The target is a DUF2384 domain-containing protein from Shewanella sp. SG41-4.

Target sequence: MTTKDEFDALLINHDDVKKEVLALFNGRCDVALEWLKETRPQLMGVSPSSIIDTDKQRVLDLIFQIKTGDIS

Starting nanobody, numbered sequentially along the chain: QVQLVESGGGLVQPGGSLRLSCVASGFTFDYYVENWFRQAPGKEREFVAGVISANDETYYADSVKGRFTVSRDDAKNTVYLQMNSLKPEDTGVYYCKRRGILRDPYLWGQGTQVTVSS

The predicted pose of the binder on its target:
Amino acid sequence: MTTKDEFDALLINHDDVKKEVLALFNGRCDVALEWLKETRPQLMGVSPSSIIDTDKQRVLDLIFQIKTGDIS
Amino acid sequence: QVQLVESGGGLVQPGGSLRLSCVASGFTFDYYVENWFRQAPGKEREFVAGVISANDETYYADSVKGRFTVSRDDAKNTVYLQMNSLKPEDTGVYYCKRRGILRDPYLWGQGTQVTVSS
């Protein structure tokens, strides 16, 4: 399974998150996948991928906060 | 060593214009967001504008939309804030902040003073 295949599978029902995260990384799936899989202090120590199916809005909110500098 | 240095501040009359520069020197991030913030005396620092390095997408606080424009010059490793139609309420110290997106390091500049007064 390629990195692109893993990225596409992770986000198969989340085109909104897929679009947003690719925009942060110039369309590079490898870097975007790394971002999705890494635990984030802003998510209380869980990864975006671990909550994408249960709390997608927190992932979208985090991306917006990154864009506006509204994170610590 | 990596630094951000703001410049271009000054005293300007209401309705005037200024262009701020934020120059990054040393190593910097491949994927970053750069934001401008400002702080008036006795107030909290507030977001002004931002740009995403990957696609040059820009974002603005409602109070500055249509008057301020952020842009990048990659060759000079510089982000600009063009400020037009300045108002007294735009007075404050303007800071640039650059944050890496993949890993969470960030840098602050030391600020440049903007004073809008007749």

All structures and binding outcomes here are computed predictions, with no affinity measurements behind them.

Problem: In CDR1 of the starting design, Y31 rests against the target's F25 and V31 and hydrogen-bonds to its R28. How does the change Y31W fare?

Solution: It ranks far lower, and the starting design remains the current lead. The variant cannot be placed on the target with confidence. Tryptophan is bulkier and lacks tyrosine's hydroxyl, but without reliable contacts the cause stays open.

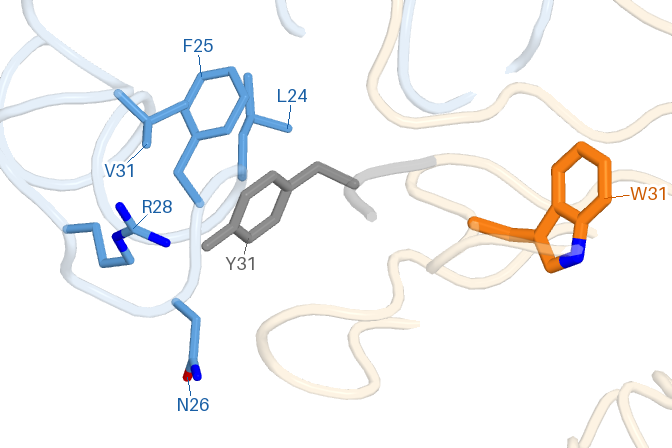
Y31W laid onto the earlier design's pose near F25, R28 and V31, with the old side chain gray, the new one orange and target residues blue. Here and below, any dashes link polar atoms that lie close in one sampled model; a bond that most other predictions lack is treated as absent in the text.

Problem: R99, in the binder's CDR3, lies against the target's I71. What happens with R99L?

Solution: The ranking is essentially unchanged, so R99 stays. Leucine touches the target's I66 as well as I71, while binder N35 picks up target T68 and binder Y106 picks up target S72. A nonpolar side chain can apparently stand in for arginine's hydrocarbon stem here, though the added contacts bring no clear advantage.

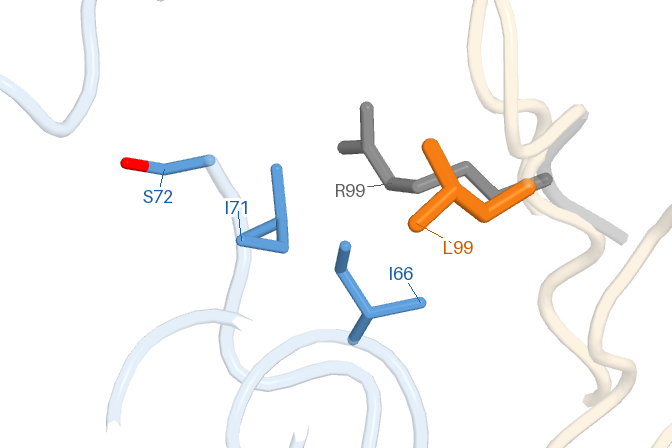
R99L with the target's I66, I71 and S72.

Problem: N55 in CDR2 only grazes the target's A23. What does N55E do to the design?

Solution: It is predicted to impair binding severely and is dropped. No dependable binding arrangement emerges. A longer, negatively charged side chain may be unwelcome beside this helix end, but so faint an original contact does not explain the loss.

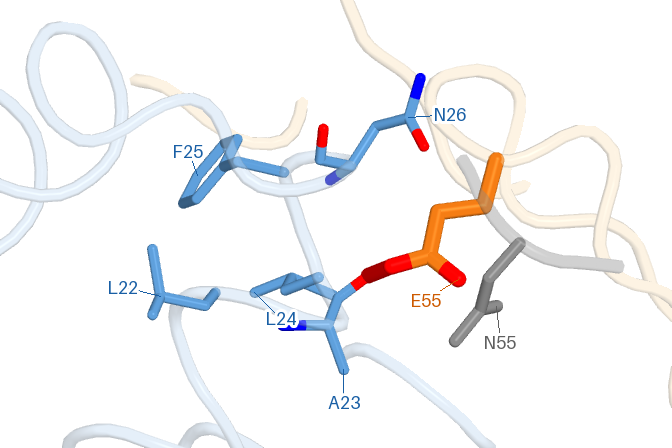
N55E beside the target's stretch from L22 to N26.

Problem: The binder's I101, in CDR3, nestles against a hydrophobic patch formed by the target's L24, F25 and I66. How does I101M compare?

Solution: The variant underperforms badly in silico, with no well-defined position on the target, and I101 is retained. Methionine is also nonpolar, but it is unbranched and more flexible. The patch may need isoleucine's compact shape as well as its hydrophobicity.

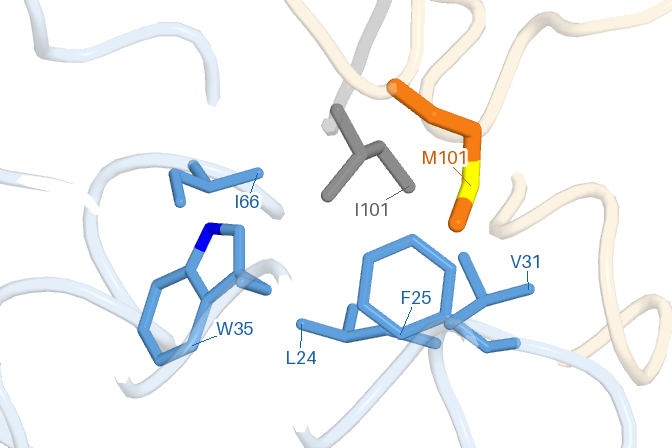
I101M laid onto the earlier design's pose, near the target's L24, F25 and I66.

Problem: R103 in CDR3 forms a salt bridge with the target's E34. What follows from R103S?

Solution: This step is a predicted loss and is not kept. Serine makes no lasting contact with the target, and the neighboring binder residue L102 also loses touch with E34. Short and uncharged, serine cannot replace the ion pair, which probably helps hold this part of the loop against the target's helix.

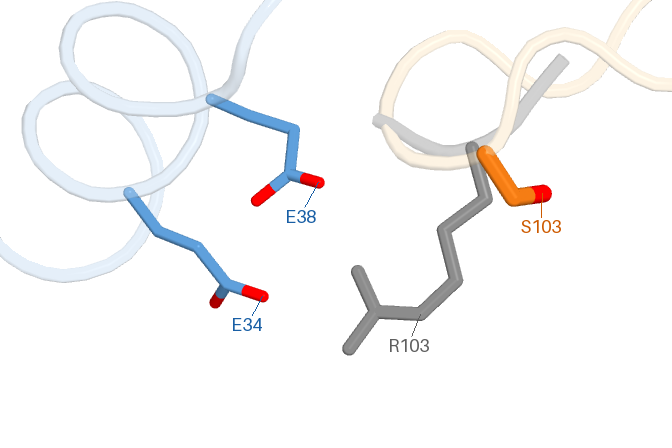
R103S with the target's E34 and E38.

Problem: At the base of CDR3, K97 just brushes the target's G69 and I71. Where does K97E rank?

Solution: It ranks far below the current lead, and its placement on the target is uncertain. Lysine stays. One plausible reason is that backbone carbonyl oxygens in this target loop suit a positive, hydrogen-bond-donating group better than a carboxylate.

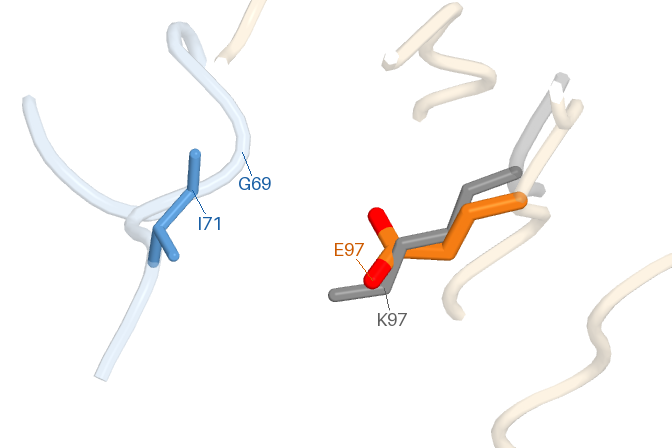
K97E with the target's G69 and I71.

Problem: I52 in CDR2 sits against the target's L24 and K67. What is the effect of I52F?

Solution: The change is predicted to diminish binding sharply and is discarded. The model finds no convincing way to seat the variant. A broad, rigid ring may not fit where a smaller aliphatic side chain meets L24 and the stem of K67.

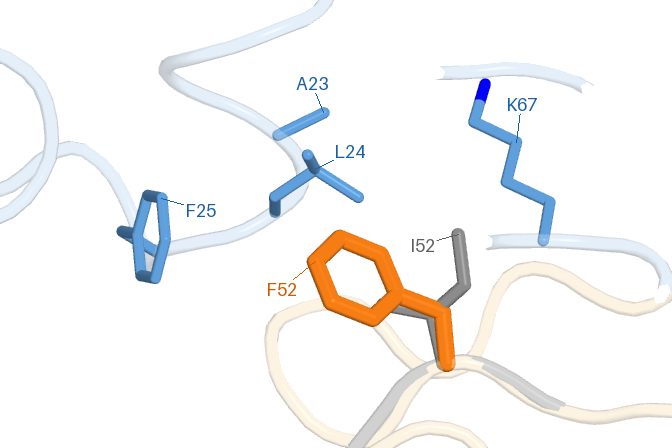
I52F laid onto the earlier design's pose, near the target's L24 and K67.

Problem: L102 in CDR3 is surrounded by the target's F25, V31, E34 and W35, and its backbone hydrogen-bonds to the target's R40. How does L102Y fare?

Solution: The result is a large predicted loss, with no trustworthy complex, so leucine remains. The pocket seems closely matched to leucine's shape, and tyrosine would bring both extra bulk and a polar hydroxyl into it.

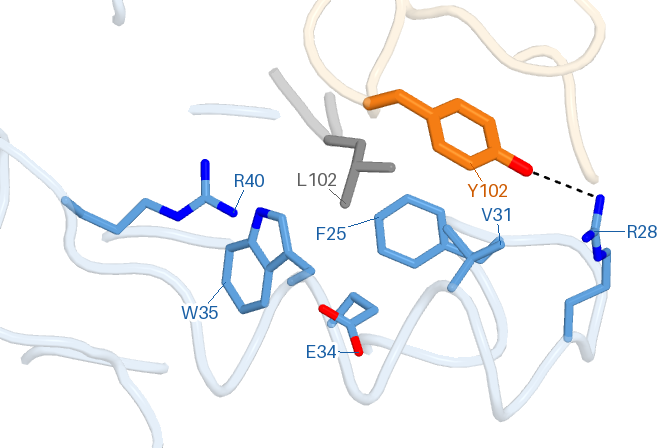
L102Y among the target's F25, V31, E34, W35 and R40.

Problem: G100 in CDR3 has no persistent contact with the target. What does G100D do?

Solution: It is predicted to boost binding greatly, and the variant becomes the current lead. D100 makes no steady target contact either, but its neighbors shift. Binder R99 gains a hydrogen bond to the backbone of target S72, and binder Y106 settles against S72. Binder D104 trades its salt bridge with target R40 for a hydrogen bond to target Q42. The effect looks indirect: replacing flexible glycine may steady CDR3 in a shape that suits the target.

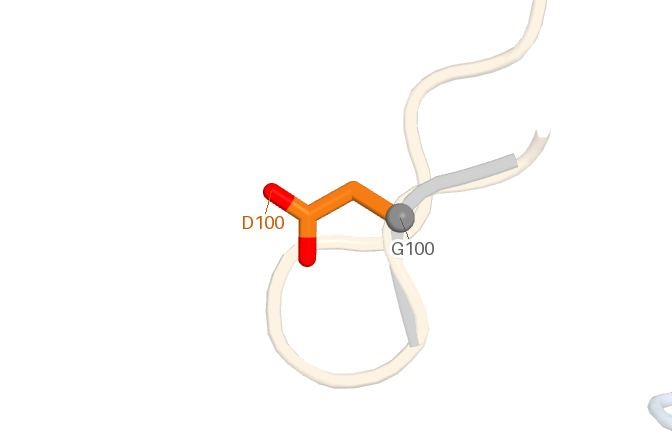
G100D, with no target residue close enough to be drawn.

Problem: In the current lead, which now carries D100, L102 still contacts the target's F25, V31, E34 and W35, with a backbone hydrogen bond to R40. How does L102I compare?

Solution: It ranks much lower and is set aside. Isoleucine keeps F25, V31 and the backbone bond but no longer reaches E34 or W35. The binder also loses R103's salt bridge to E34 and R99's hydrogen bond to S72. Branching closer to the backbone probably fills the pocket less well and displaces the loop.

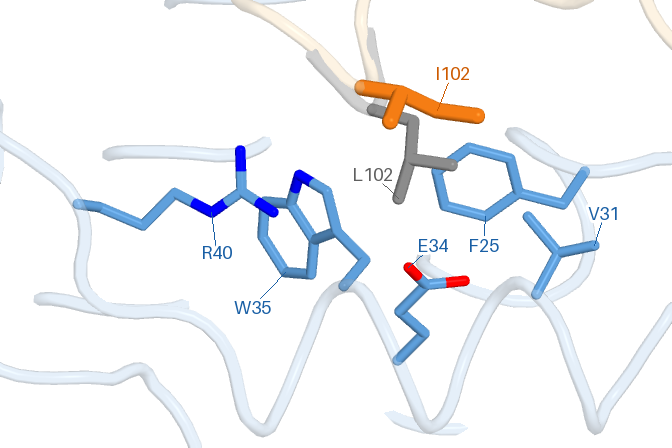
L102I with the target's F25, V31, E34, W35 and R40.

Problem: The binder's Y31 still lies on the target's F25 and V31 and hydrogen-bonds to R28. What does Y31W do with D100 present?

Solution: It ranks about level with the current lead, which keeps Y31. Tryptophan gives up the hydrogen bond but lies against the target's F25, N26, R28 and V31, and this wider contact may compensate. The same change ranked far lower in the starting design, so its effect depends on the background, perhaps because a steadier CDR3 makes the interface more tolerant.

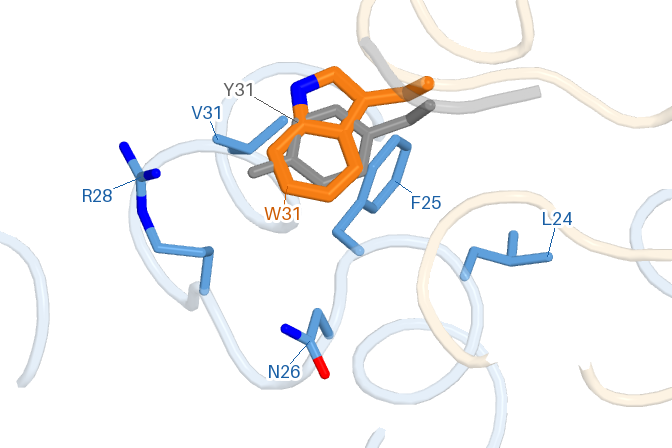
Y31W with the target's F25, N26, R28 and V31.

Problem: A54 in CDR2 touches the target's F25 and N26. What comes of A54G?

Solution: Predicted binding hardly moves, and A54 is kept. Glycine only skims the target's A23, L24 and N26, while binder N55 comes to rest against A23. Either the alanine methyl group contributes little or the neighbor's new contact offsets its removal.

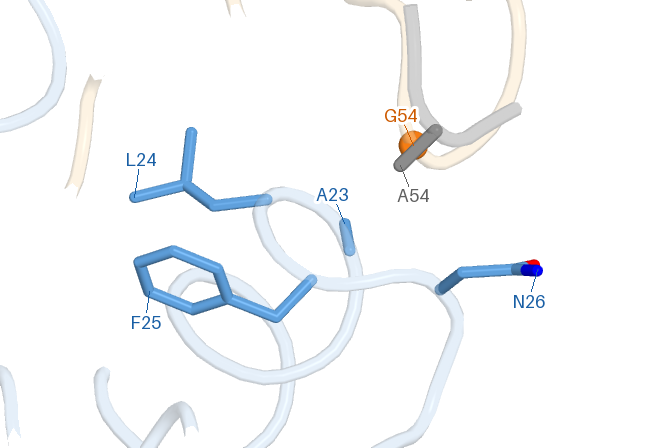
A54G near the target's A23, L24, F25 and N26.

Problem: The ring of binder Y31 covers the target's F25 and V31, with a hydrogen bond to R28. How does Y31R fare?

Solution: It underperforms by a wide margin in silico and is dropped. Arginine retains only F25. New hydrogen bonds, from the backbone of binder A54 to target N26 and from binder N55 to the backbone of target A23, do not make up the difference. Losing the aromatic surface and placing a positive charge near the target's R28 are both likely costs.

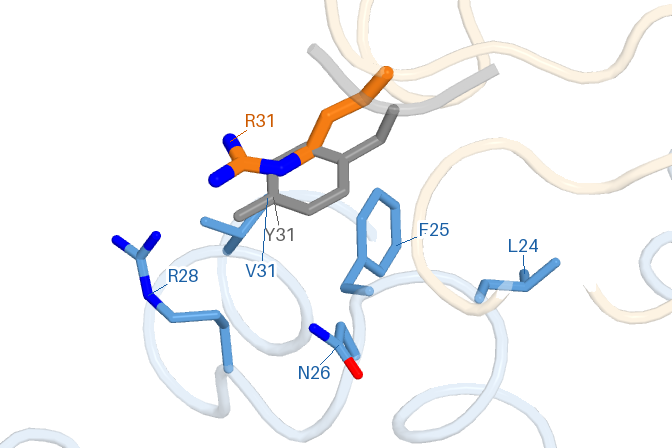
Y31R with the target's F25, R28 and V31.

Problem: Y59 in CDR2 both leans on the target's K67 and hydrogen-bonds to it. What is the effect of Y59K?

Solution: It is predicted to impair binding heavily, so tyrosine stays. Lysine still touches K67, but without the hydrogen bond. The change puts like charges side by side and removes a flat ring for the stem of K67 to lie on, which probably accounts for much of the loss.

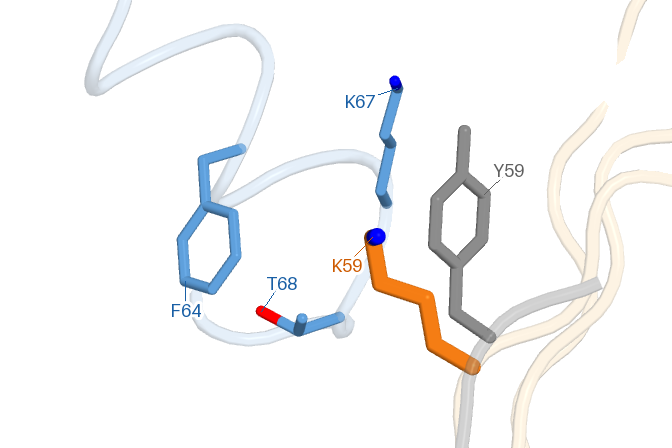
Y59K with the target's F64, K67 and T68.

Problem: In the current lead, D104 of CDR3 hydrogen-bonds to the target's Q42. Where does D104E rank?

Solution: It ranks far lower and is not carried forward. Glutamate keeps the Q42 bond and adds a salt bridge with the target's R40. However, binder K97 and R99 lose their hydrogen bonds to the backbone of target I71, and R99 stops resting against that residue. The longer side chain seems to draw CDR3 away from the target's C-terminal tail, at a cost the salt bridge cannot repay.

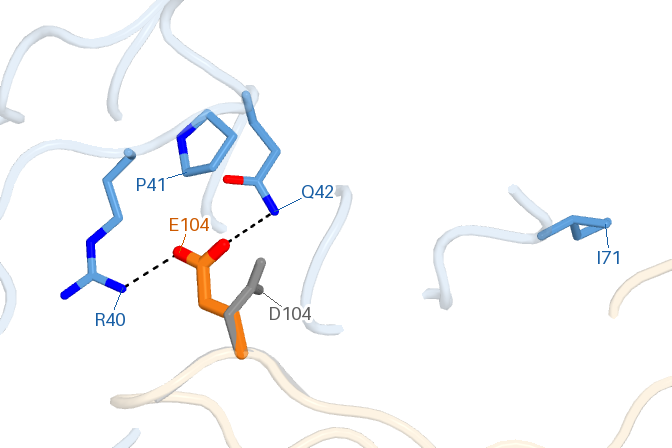
D104E with the target's R40, Q42 and I71.

Problem: The binder's I52 still contacts the target's L24 and K67. How does I52L compare?

Solution: It outperforms the current lead in silico and replaces it, so D100 and L52 both go forward. Leucine touches the same target residues, while binder Y59 loses its hydrogen bond to K67, which suggests that bond is dispensable. The contacts do not explain the gain. Leucine may simply fit better, without the bulk of phenylalanine.

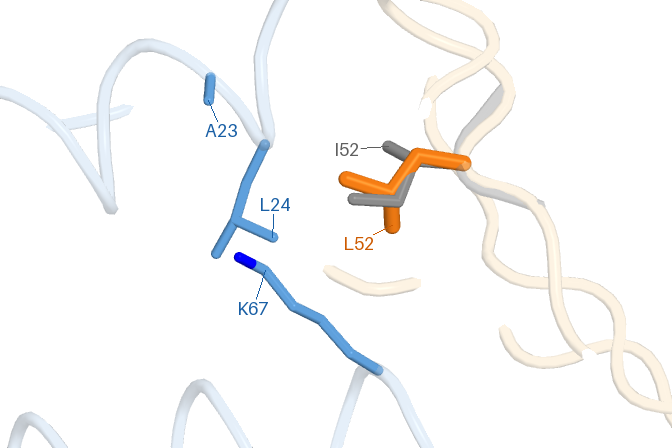
I52L with the target's A23, L24 and K67.

Problem: Binder L102 occupies the pocket lined by the target's F25, V31, E34 and W35, its backbone bonded to R40. What happens with L102D?

Solution: A steep predicted loss follows, no reliable pose is found, and L102 is retained. Aspartate would bury a negative charge among nonpolar side chains and next to E34. Together with the tyrosine and isoleucine results, this suggests the pocket selects for both hydrophobicity and shape.

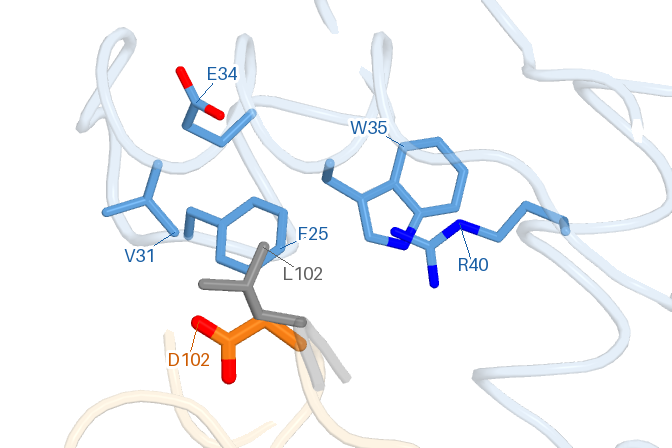
L102D among the target's F25, V31, E34, W35 and R40.

Problem: In the current lead, binder R99 lies against the target's I71 and hydrogen-bonds to the backbone of I71 and S72. How does R99Q fare?

Solution: It is predicted to diminish binding, and R99 stays. Glutamine still touches I71 but makes neither hydrogen bond, and binder D104 switches from target Q42 back to a salt bridge with R40. Glutamine probably offers neither arginine's reach to the tail nor the nonpolar contact that let leucine break even in the starting design.

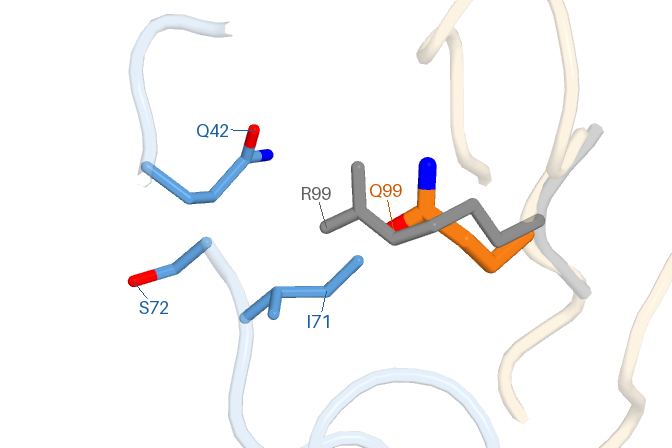
R99Q with the target's Q42, I71 and S72.

The best design carries G100D and I52L and ranks far higher than the start, with a confidently predicted interface.

Final sequence: QVQLVESGGGLVQPGGSLRLSCVASGFTFDYYVENWFRQAPGKEREFVAGVLSANDETYYADSVKGRFTVSRDDAKNTVYLQMNSLKPEDTGVYYCKRRDILRDPYLWGQGTQVTVSS

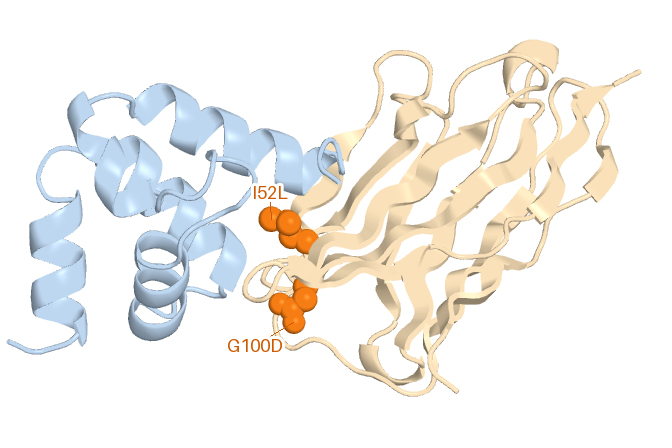
The final complex, with the target pale blue, the binder pale orange and the changed side chains, L52 and D100, as orange spheres.

The predictions favor a binder that covers the target's hydrophobic surface around L24, F25, V31, W35 and I66 with closely fitted side chains. On the binder, that means leucine at 102, isoleucine at 101, leucine at 52 and an aromatic residue at 31, where tyrosine is the safer choice. Y59 lies against the target's K67, while V33, N35, F37 and F47, none of them varied here, meet the target's stretch from I66 to G69.

Around this core, the predictions favor the binder's K97 and R99 bonding to the backbone of the target's tail from G69 to S72, R103 pairing with target E34, and the short D104 meeting target Q42. Aspartate at binder position 100 gives the largest predicted gain, apparently by shaping CDR3.

The changes to avoid are aromatic bulk at binder positions 52 and 102, altered branching at 101 and 102, negative charge at 55, 97 and 102, and positive charge at 31 and 59. Shortening R99 to glutamine or R103 to serine is also disfavored, as is lengthening D104, whose added salt bridge comes at the expense of contacts with the target's tail.